User: A tryptophan sits on a helix in this site, near a tyrosine and beside an exposed strand. The target is a small ubiquitin-related modifier from Trifolium, and the binder is a nanobody.

Target: MDIEDGDEIDAALYEHWRACINIDVKGQVGYEASYSFQRNRPLKKLMDEYCNQYNLDVSQVGFLFDGRLVQAEQTPHELGIEDGDEILAMLHLRRHV

Starting nanobody: QVQLQESGGGSVQPGGSLTLSCAASGYTSSLIYTGWFRQAPGKENEGVAAISRRGGSTTYADSVKGRFTISRDNAKDTVYLRMNSLKPEDTAIYYCASLEPTGDEDVAPVYWGQGTQVTVSS

The predicted pose of the binder on its target:
Amino acid sequence: MDIEDGDEIDAALYEHWRACINIDVKGQVGYEASYSFQRNRPLKKLMDEYCNQYNLDVSQVGFLFDGRLVQAEQTPHELGIEDGDEILAMLHLRRHV
Amino acid sequence: QVQLQESGGGSVQPGGSLTLSCAASGYTSSLIYTGWFRQAPGKENEGVAAISRRGGSTTYADSVKGRFTISRDNAKDTVYLRMNSLKPEDTAIYYCASLEPTGDEDVAPVYWGQGTQVTVSS
């Protein structure tokens, strides 16, 4: 049986998630989510997950922190994003070009 | 979508006890961590306790070890925080939160409750 029993959560795995920060992503009403995320990882993963969760095209969503566009390769550490901070998601309608 | 609702907060005297409940609804089968956090006035959020999906693994902040016990009843999709020997410094809004791992260790959606107030006054 290849499925790990979840009751004996690896202490290292737990400490991993405890070391992460919580980032809120705010779009228009109904498109809001919170994520646990590592300080030193590219925000591409967060952007992709947000867009996957809401079935959005990531190429049509702009992400802003402190009024500045967030680039996919940037990390929370590089941008000064701390626990509890908010990223604004600016959604684009595909029919408006 | 998952919703979490806290209950059980209130006012007690020092040395008293309270049990908080965090009831989950919606699509809950993928949640693997549920934790309690607290925010006292003028303080940052503090993680208090966490429990695995099946209840076999728990952890506590040093400040509550030996006084607080986290447990869960998966038939009711509910996580409990039994708080004994309460002190004035335990006064805070208590929030439950749960993680939905995506298979990617870099990012996990988090669901938060609305919070419940605990006041311990001398």
């Amino acid at each position: 049986m290849d499925i790990e029993d979840g009751d004996e959560i690896d202490a290292a795995l737990y400490e991993h998630w405890r070391a992460c920060i919580n980032i809120d992503v705010k779009g228009q009403v109904g498109y809001e989510a919170s994520y646990s995320f590592q300080r030193n990882r590219p925000l591409k993963k967060l952007m992709d997950e947000y867009c996957n969760q809401y079935n959005l095209d990531v190429s049509q969503v702009g992400f802003l922190f402190d009024g500045r566009l967030v680039q996919a390769e940037q990390t929370p550490h590089e941008l000064g994003i701390e626990d509890g901070d908010e990223i604004l998601a600016m959604l684009h309608l595909r029919r408006h070009v | 979508q998952v919703q979490l609702q806290e209950s059980g907060g209130g006012s007690v005297q020092p040395g008293g006890s309270l049990t908080l409940s965090c009831a989950a609804s919606g699509y809950t089968s993928s949640l693997i961590y549920t934790g309690w956090f607290r925010q006292a006035p003028g303080k940052e959020n503090e993680g208090v306790a966490a429990i695995s999906r099946r209840g076999g693994s728990t952890t506590y902040a040093d400040s509550v070890k030996g006084r607080f016990t986290i447990s869960r009843d998966n038939a009711k999709d509910t996580v409990y925080l039994r708080m004994n020997s309460l002190k004035p410094e335990d006064t805070a809004i208590y929030y439950c939160a749960s993680l939905e791992p995506t298979g990617d260790e870099d990012v996990a959606p988090v669901y938060w409750g609305q919070g419940t107030q605990v006041t311990v006054s001398s």

Model: That is the target's Trp17, numbering sequentially along each chain. Every structure and binding effect here is computed, not measured. Replacements are always in the nanobody, and each variant is compared with the working design, the best so far.

User: In CDR2, take Arg53 to Ile, Gly55 to Arg and Thr59 to Tyr. The first two graze target Asp7, while Thr59 rests on Tyr14. Is the change favourable?

Model: No, it is predicted to be unfavourable. No reliable pose emerges, so new contacts are unknown. The added bulk may crowd the helix.

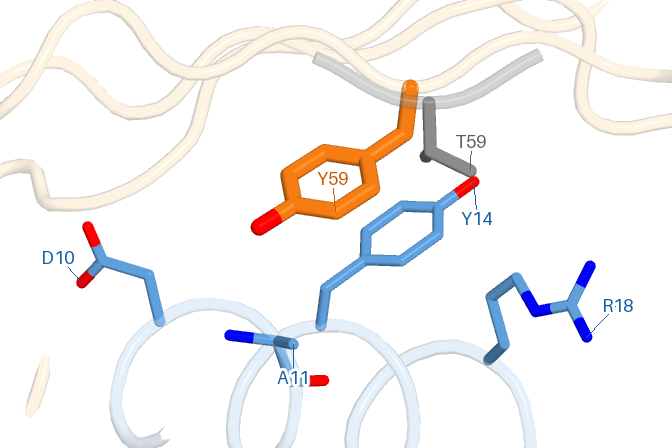
Thr59 to Tyr near target Tyr14 and Arg18, with old side chains gray, new ones orange and target residues blue. These views use one predicted model apiece and draw its polar contacts as dashes; the text goes by what most predictions agree on, which may be fewer bonds.

User: Do Tyr33 to Phe, Thr102 to Asp and Asp104 to Asn make a stronger predicted partner? Tyr33 touches target Ile9, Tyr14 and Trp17, Thr102 brushes Glu49, and Asp104 pairs with Lys45.

Model: No, a much weaker one is predicted, with no dependable pose. Removing a salt bridge while putting an acid near Glu49 could explain it.

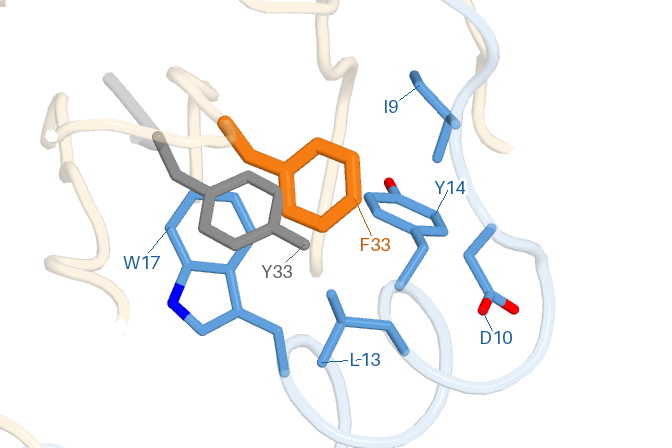
Tyr33 to Phe near target Ile9, Tyr14 and Trp17.

User: Ile32 skims target Ile9, and Glu105 makes backbone hydrogen bonds to His16 and Gln38. Is the target expected to be held more firmly with Ile32 to Ala and Glu105 to Ile?

Model: Less firmly, in the prediction, and the pose is uncertain. Branched isoleucine might distort CDR3's backbone.

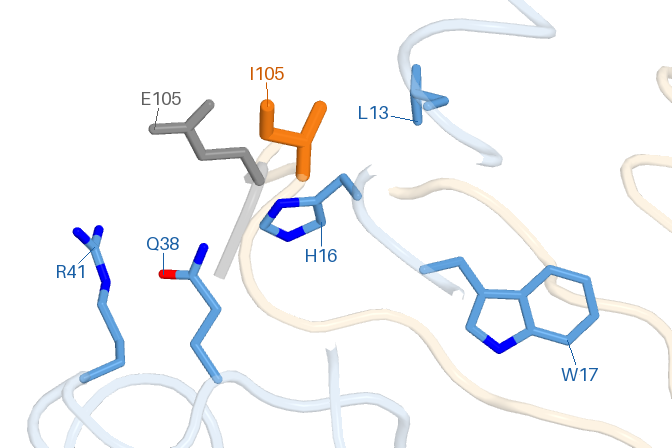
Glu105 to Ile near target His16, Gln38 and Arg41.

User: Is modelled binding tighter or looser after Arg54 to His and Ala108 to Thr? Arg54 lies against target Gly6 and Asp7; Ala108 touches Trp17 and pairs backbones with Ser36.

Model: Predicted looser, with no clear placement. Histidine offers less charge to an acidic patch, and threonine may crowd the strand pairing.

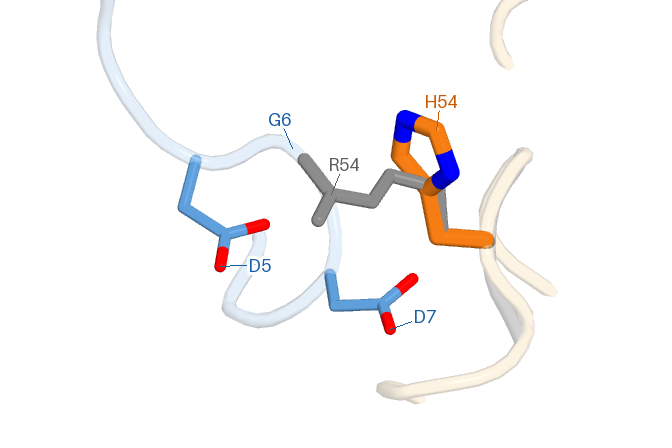
Arg54 to His near target Gly6 and Asp7, overlaid on the earlier pose.

User: Do Ser30 to Gly, Tyr33 to Arg and Arg54 to Asn help or hurt? Ser30 has no steady contact; the others meet the target helix around Trp17 and Asp7, respectively.

Model: They are predicted to hurt badly, leaving the pose unresolved. Positive charge leaves an acidic patch and appears at a hydrophobic one, plausibly a poor exchange.

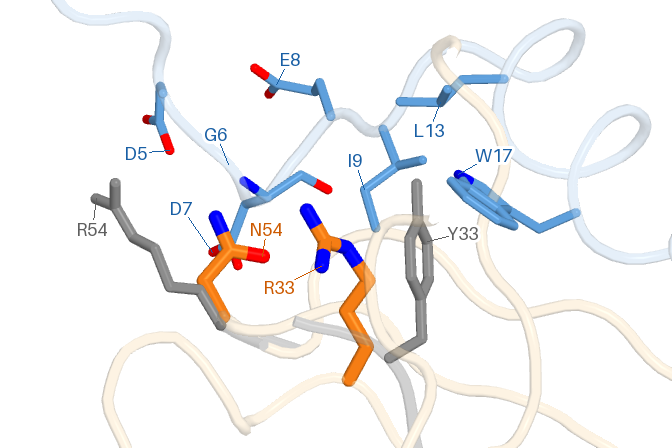
Tyr33 to Arg and Arg54 to Asn near target Asp7 and Trp17, overlaid on the earlier pose.

User: Is Tyr33 to Asp with Ser52 to Asn favourable? Both original residues touch target Ile9.

Model: No, strongly unfavourable by prediction, without a trustworthy pose. Burying aspartate against hydrophobic side chains is probably costly.

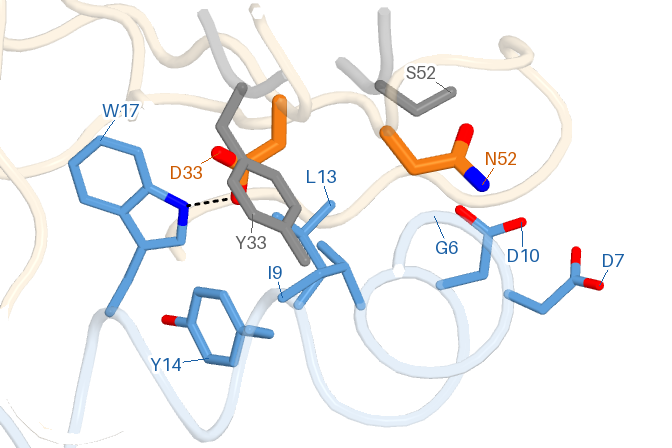
Tyr33 to Asp and Ser52 to Asn near target Ile9, Asp10 and Trp17.

User: Is Ser52 to Asn, beside target Ile9, predicted to make a stronger partner with Gly56 to Ser? Gly56 has a backbone hydrogen bond to Asp7.

Model: No, a weaker one is expected, and no convincing pose forms. This turn may need small residues or glycine's flexibility.

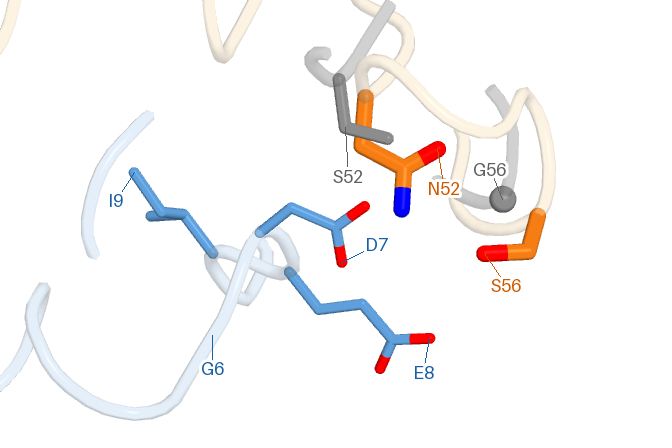
Ser52 to Asn and Gly56 to Ser near target Asp7 and Ile9.

User: With Tyr33 to Asp and Ser52 to Gly, both at target Ile9, is the computed hold firmer?

Model: It is predicted to be far less firm, with the placement in doubt. Both Asp33 variants fare very poorly, which casts suspicion on the acid without isolating it.

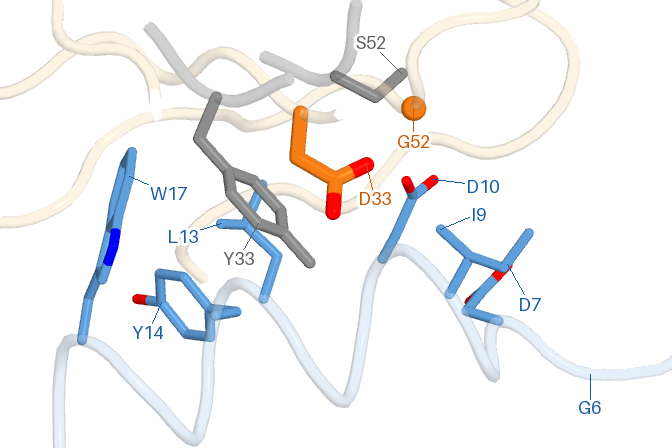
Tyr33 to Asp and Ser52 to Gly near target Ile9, Tyr14 and Trp17.

User: Is predicted binding tighter or looser after Ser52 to Lys and Pro109 to Gln? The serine meets target Ile9, the proline Tyr35.

Model: Much looser, as modelled, with no settled pose. Lysine may be too long for this spot, though glutamine could contribute.

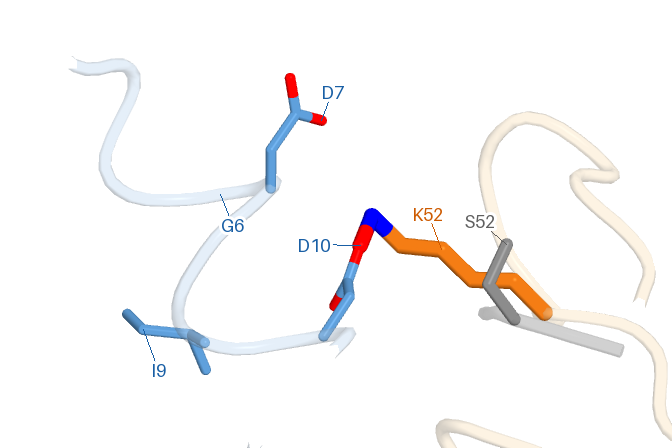
Ser52 to Lys near target Asp7, Ile9 and Asp10.

User: Do Ser52 to Asn, Thr59 to Phe and Leu99 to Arg help or hurt? The originals contact target Ile9, Tyr14 and Trp17, respectively.

Model: They are expected to hurt greatly, and the complex is poorly defined. All three add size against one helix, so crowding is plausible.

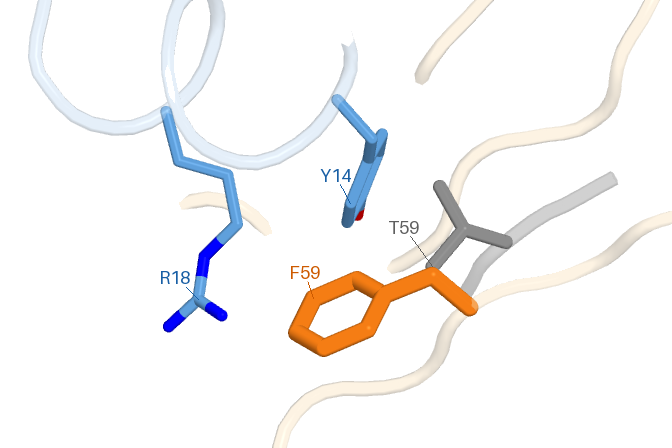
Thr59 to Phe near target Tyr14 and Arg18.

User: Are Glu105 to Tyr, Asp106 to Glu and Val107 to Leu favourable? Glu105 bonds to target His16 and Gln38, Asp106 pairs with Arg41, and Val107 nestles among Tyr35, Phe37, Lys45 and Glu49.

Model: No, the prediction is very unfavourable and gives no credible pose. The last two keep their chemistry, so length and shape may matter here.

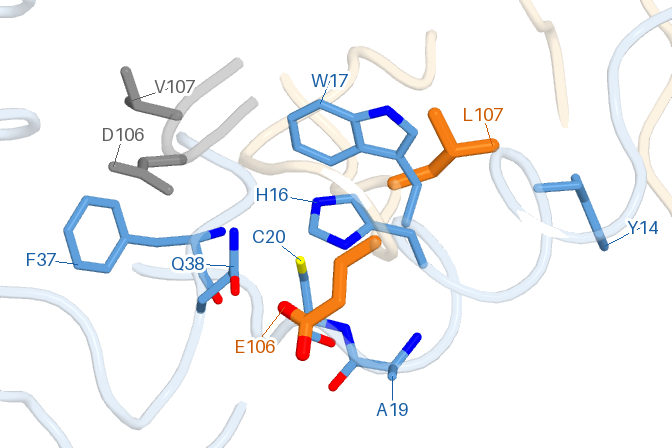
Val107 to Leu and Asp106 to Glu near target Phe37 and Gln38, overlaid on the earlier pose.

User: Are Ile32 to Phe, Ala50 to Val and Asp106 to Glu expected to give a stronger partner? Ile32 grazes target Ile9, Ala50 touches Tyr14, and Asp106 engages Gln38, Arg41 and Lys45.

Model: No, a far weaker predicted partner, with an uncertain pose. Glutamate may overreach its partners, or the larger hydrophobic residues may not fit.

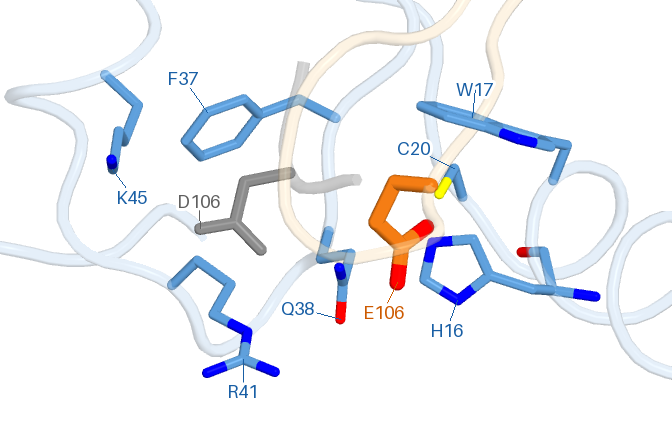
Asp106 to Glu near target Gln38, Arg41 and Lys45, overlaid on the earlier pose.

User: Is the target predicted to be bound more firmly with Tyr33 to Leu, Leu99 to Tyr and Pro109 to Arg? Tyr33 covers target Ile9, Tyr14 and Trp17, Leu99 touches Trp17, and Pro109 touches Tyr35.

Model: Yes, more firmly in the prediction, and this becomes the working design. The pose shifts. Leu33 keeps only Trp17, Tyr99 spans Trp17 and Ser36, and Arg109 lies along target Ala33 and Tyr35, hydrogen bonding to Gln53.

The nanobody's Phe37 and Ala50 also reach Trp17, while its Ala108 lets go and contacts with target Gly6 and His16 are lost. Moving the aromatic ring from 33 to 99 may seat Trp17 better, but no single replacement can be credited.

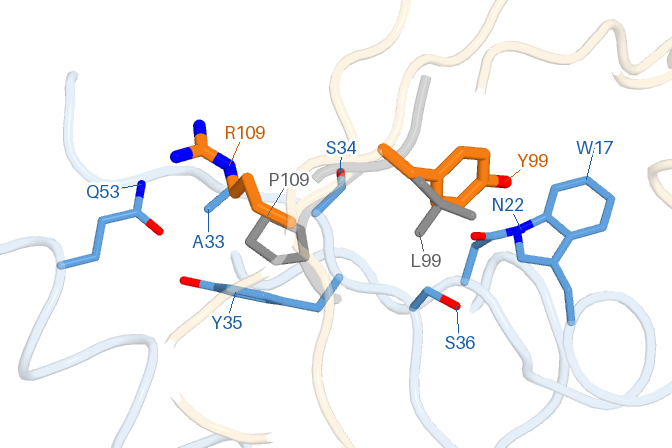
Pro109 to Arg and Leu99 to Tyr near target Trp17, Tyr35, Ser36 and Gln53.

User: Is computed binding tighter or looser after Gly55 to Thr and Gly103 to Ser? These glycines only brush target Asp7 and Glu49, respectively.

Model: Predicted tighter, so both are carried forward. Thr55 touches target Gly6 and hydrogen bonds to Asp10, and Ser103 bonds to Glu49. The nanobody's Leu33 and Ser52 now engage Tyr14, and Ser57 bonds to Asp10. Small hydroxyl side chains probably suit these acids, donating hydrogen bonds with little bulk.

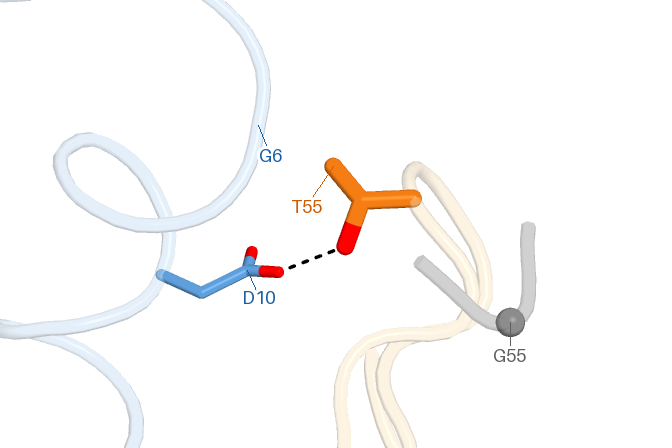
Gly55 to Thr near target Gly6 and Asp10, with the old binder overlaid on the new pose.

User: Do Ile32 to Ala and Ser57 to Thr help or hurt? Ile32 now skims target Leu13, and Ser57 hydrogen bonds to Asp10 and Tyr14.

Model: They are predicted to help greatly, and both join the working design. Ala32 hardly touches the target, and Thr57 keeps only a backbone bond to Tyr14. Thr55 loses Asp10 and Leu33 loses Trp17, but Arg54 gains a salt bridge to Asp7 and a bond to Gly6's backbone.

CDR2 may settle better against the acidic patch, although the replaced residues' own contacts don't explain the gain. Ala32 also appears in an earlier, weaker variant, so its company seems to matter.

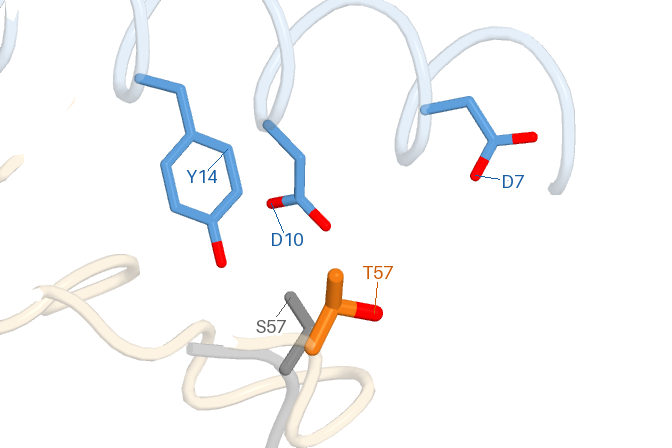
Ser57 to Thr near target Asp7, Asp10 and Tyr14.

User: Are Gly35 to His and Thr58 to Ile favourable? The originals lightly touch target Trp17 and Tyr14, respectively.

Model: No, they are computed to be highly unfavourable. Neither new residue makes steady contact. Ala50 loses target Trp17, Ser52 its bond to Tyr14, and Arg54 its packing on Gly6. Histidine may fill space that Trp17 needs.

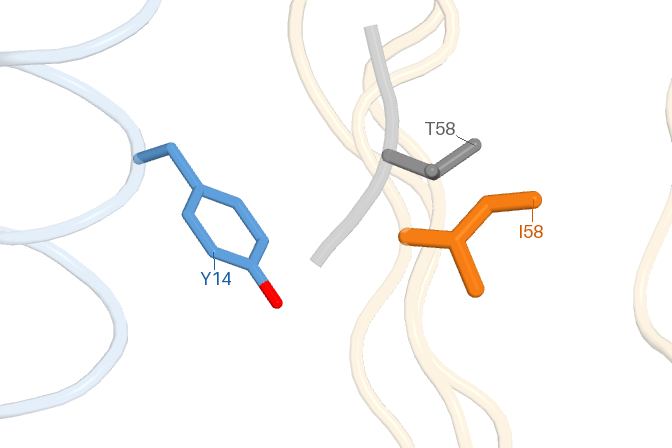
Thr58 to Ile near target Tyr14.

User: Do Ala50 to Gly and Val110 to His make a stronger partner, as modelled? Ala50 supports target Tyr14 and Trp17; Val110 pairs backbones with Ser34 and touches Tyr35 and Ser36.

Model: No, a much weaker one is predicted, with no reliable pose. Losing a methyl group under the rings and a strand-favouring valine could both matter.

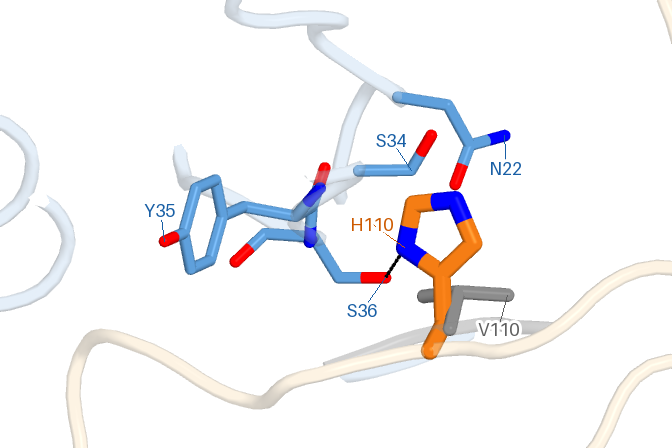
Val110 to His near target Asn22, Ser34, Tyr35 and Ser36.

User: Is the expected hold firmer with Thr58 to Ile, Thr59 to Leu and Tyr99 to Arg? Thr58 grazes target Tyr14, Thr59 touches Tyr14 and Trp17, and Tyr99 contacts Leu13, His16, Trp17 and Ser36.

Model: Far less firm, by prediction. Ile58 makes no steady contact, Leu59 trades Trp17 for Ala11, and Arg99 keeps only Leu13 and Trp17. CDR2's contacts also rearrange. Arginine probably fills the space between helix and strand less well than a ring.

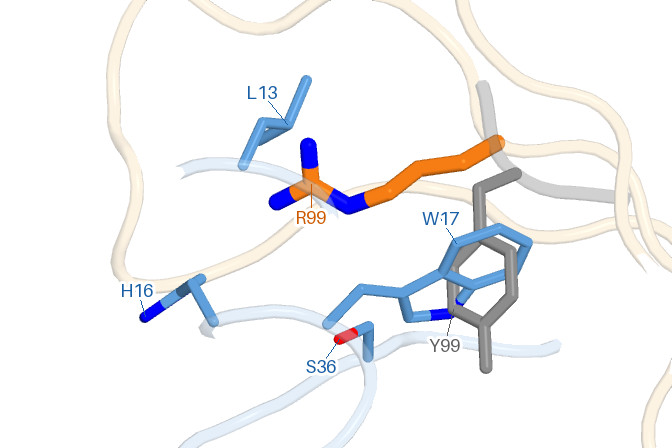
Tyr99 to Arg near target Leu13, His16, Trp17 and Ser36.

User: Is modelled binding tighter or looser after Ser103 to Val and Val107 to Arg? Ser103 bonds to target Glu49, and Val107 sits among Tyr35, Phe37, Lys45, Leu46 and Glu49.

Model: Much looser in the prediction, with the pose unresolved. Valine lacks the hydroxyl, and arginine probably suits that largely hydrophobic pocket poorly.

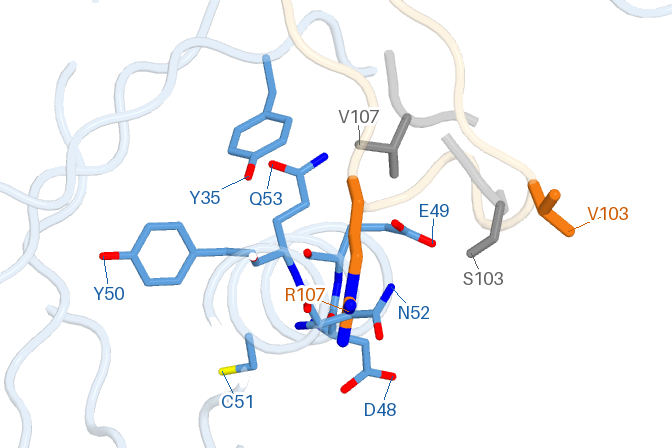
Val107 to Arg and Ser103 to Val near target Tyr35 and Glu49, overlaid on the earlier pose.

User: Which design is best overall?

Model: The one carrying Ala32, Leu33, Thr55, Thr57, Tyr99, Ser103 and Arg109. Its interface is confidently modelled, and it is predicted to bind far better than the start.

Final nanobody: QVQLQESGGGSVQPGGSLTLSCAASGYTSSLALTGWFRQAPGKENEGVAAISRRTGTTTYADSVKGRFTISRDNAKDTVYLRMNSLKPEDTAIYYCASYEPTSDEDVARVYWGQGTQVTVSS

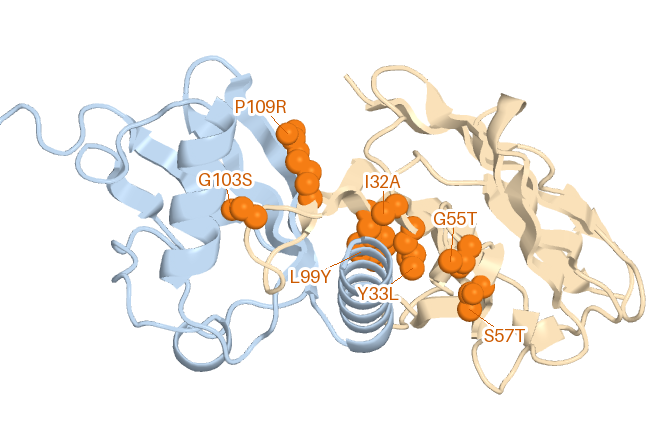
The final complex, with the target pale blue, the binder pale orange and side chains differing from the start as orange spheres.

User: What does this target want from a binder?

Model: The predictions favour hydrophobic cover for the target's Leu13, Tyr14 and Trp17, from the nanobody's Leu33, Phe37, Ala50, Thr59 and Tyr99. At target Asp7 and Asp10, they favour a positive Arg54 and a small, polar Ser52.

In CDR3, they favour a hydroxyl at 103 for target Glu49, aspartates at 104 and 106 for Lys45 and Arg41, and a compact valine at 107 for the pocket. Ala108 and Val110 pair with the target strand, while Arg109 reaches its Gln53 and Tyr54.

They argue against charge at nanobody position 33, arginine at 99, and extra bulk at 35, 52, 59, 106 or 107. Because replacements come in groups, these preferences remain inferences.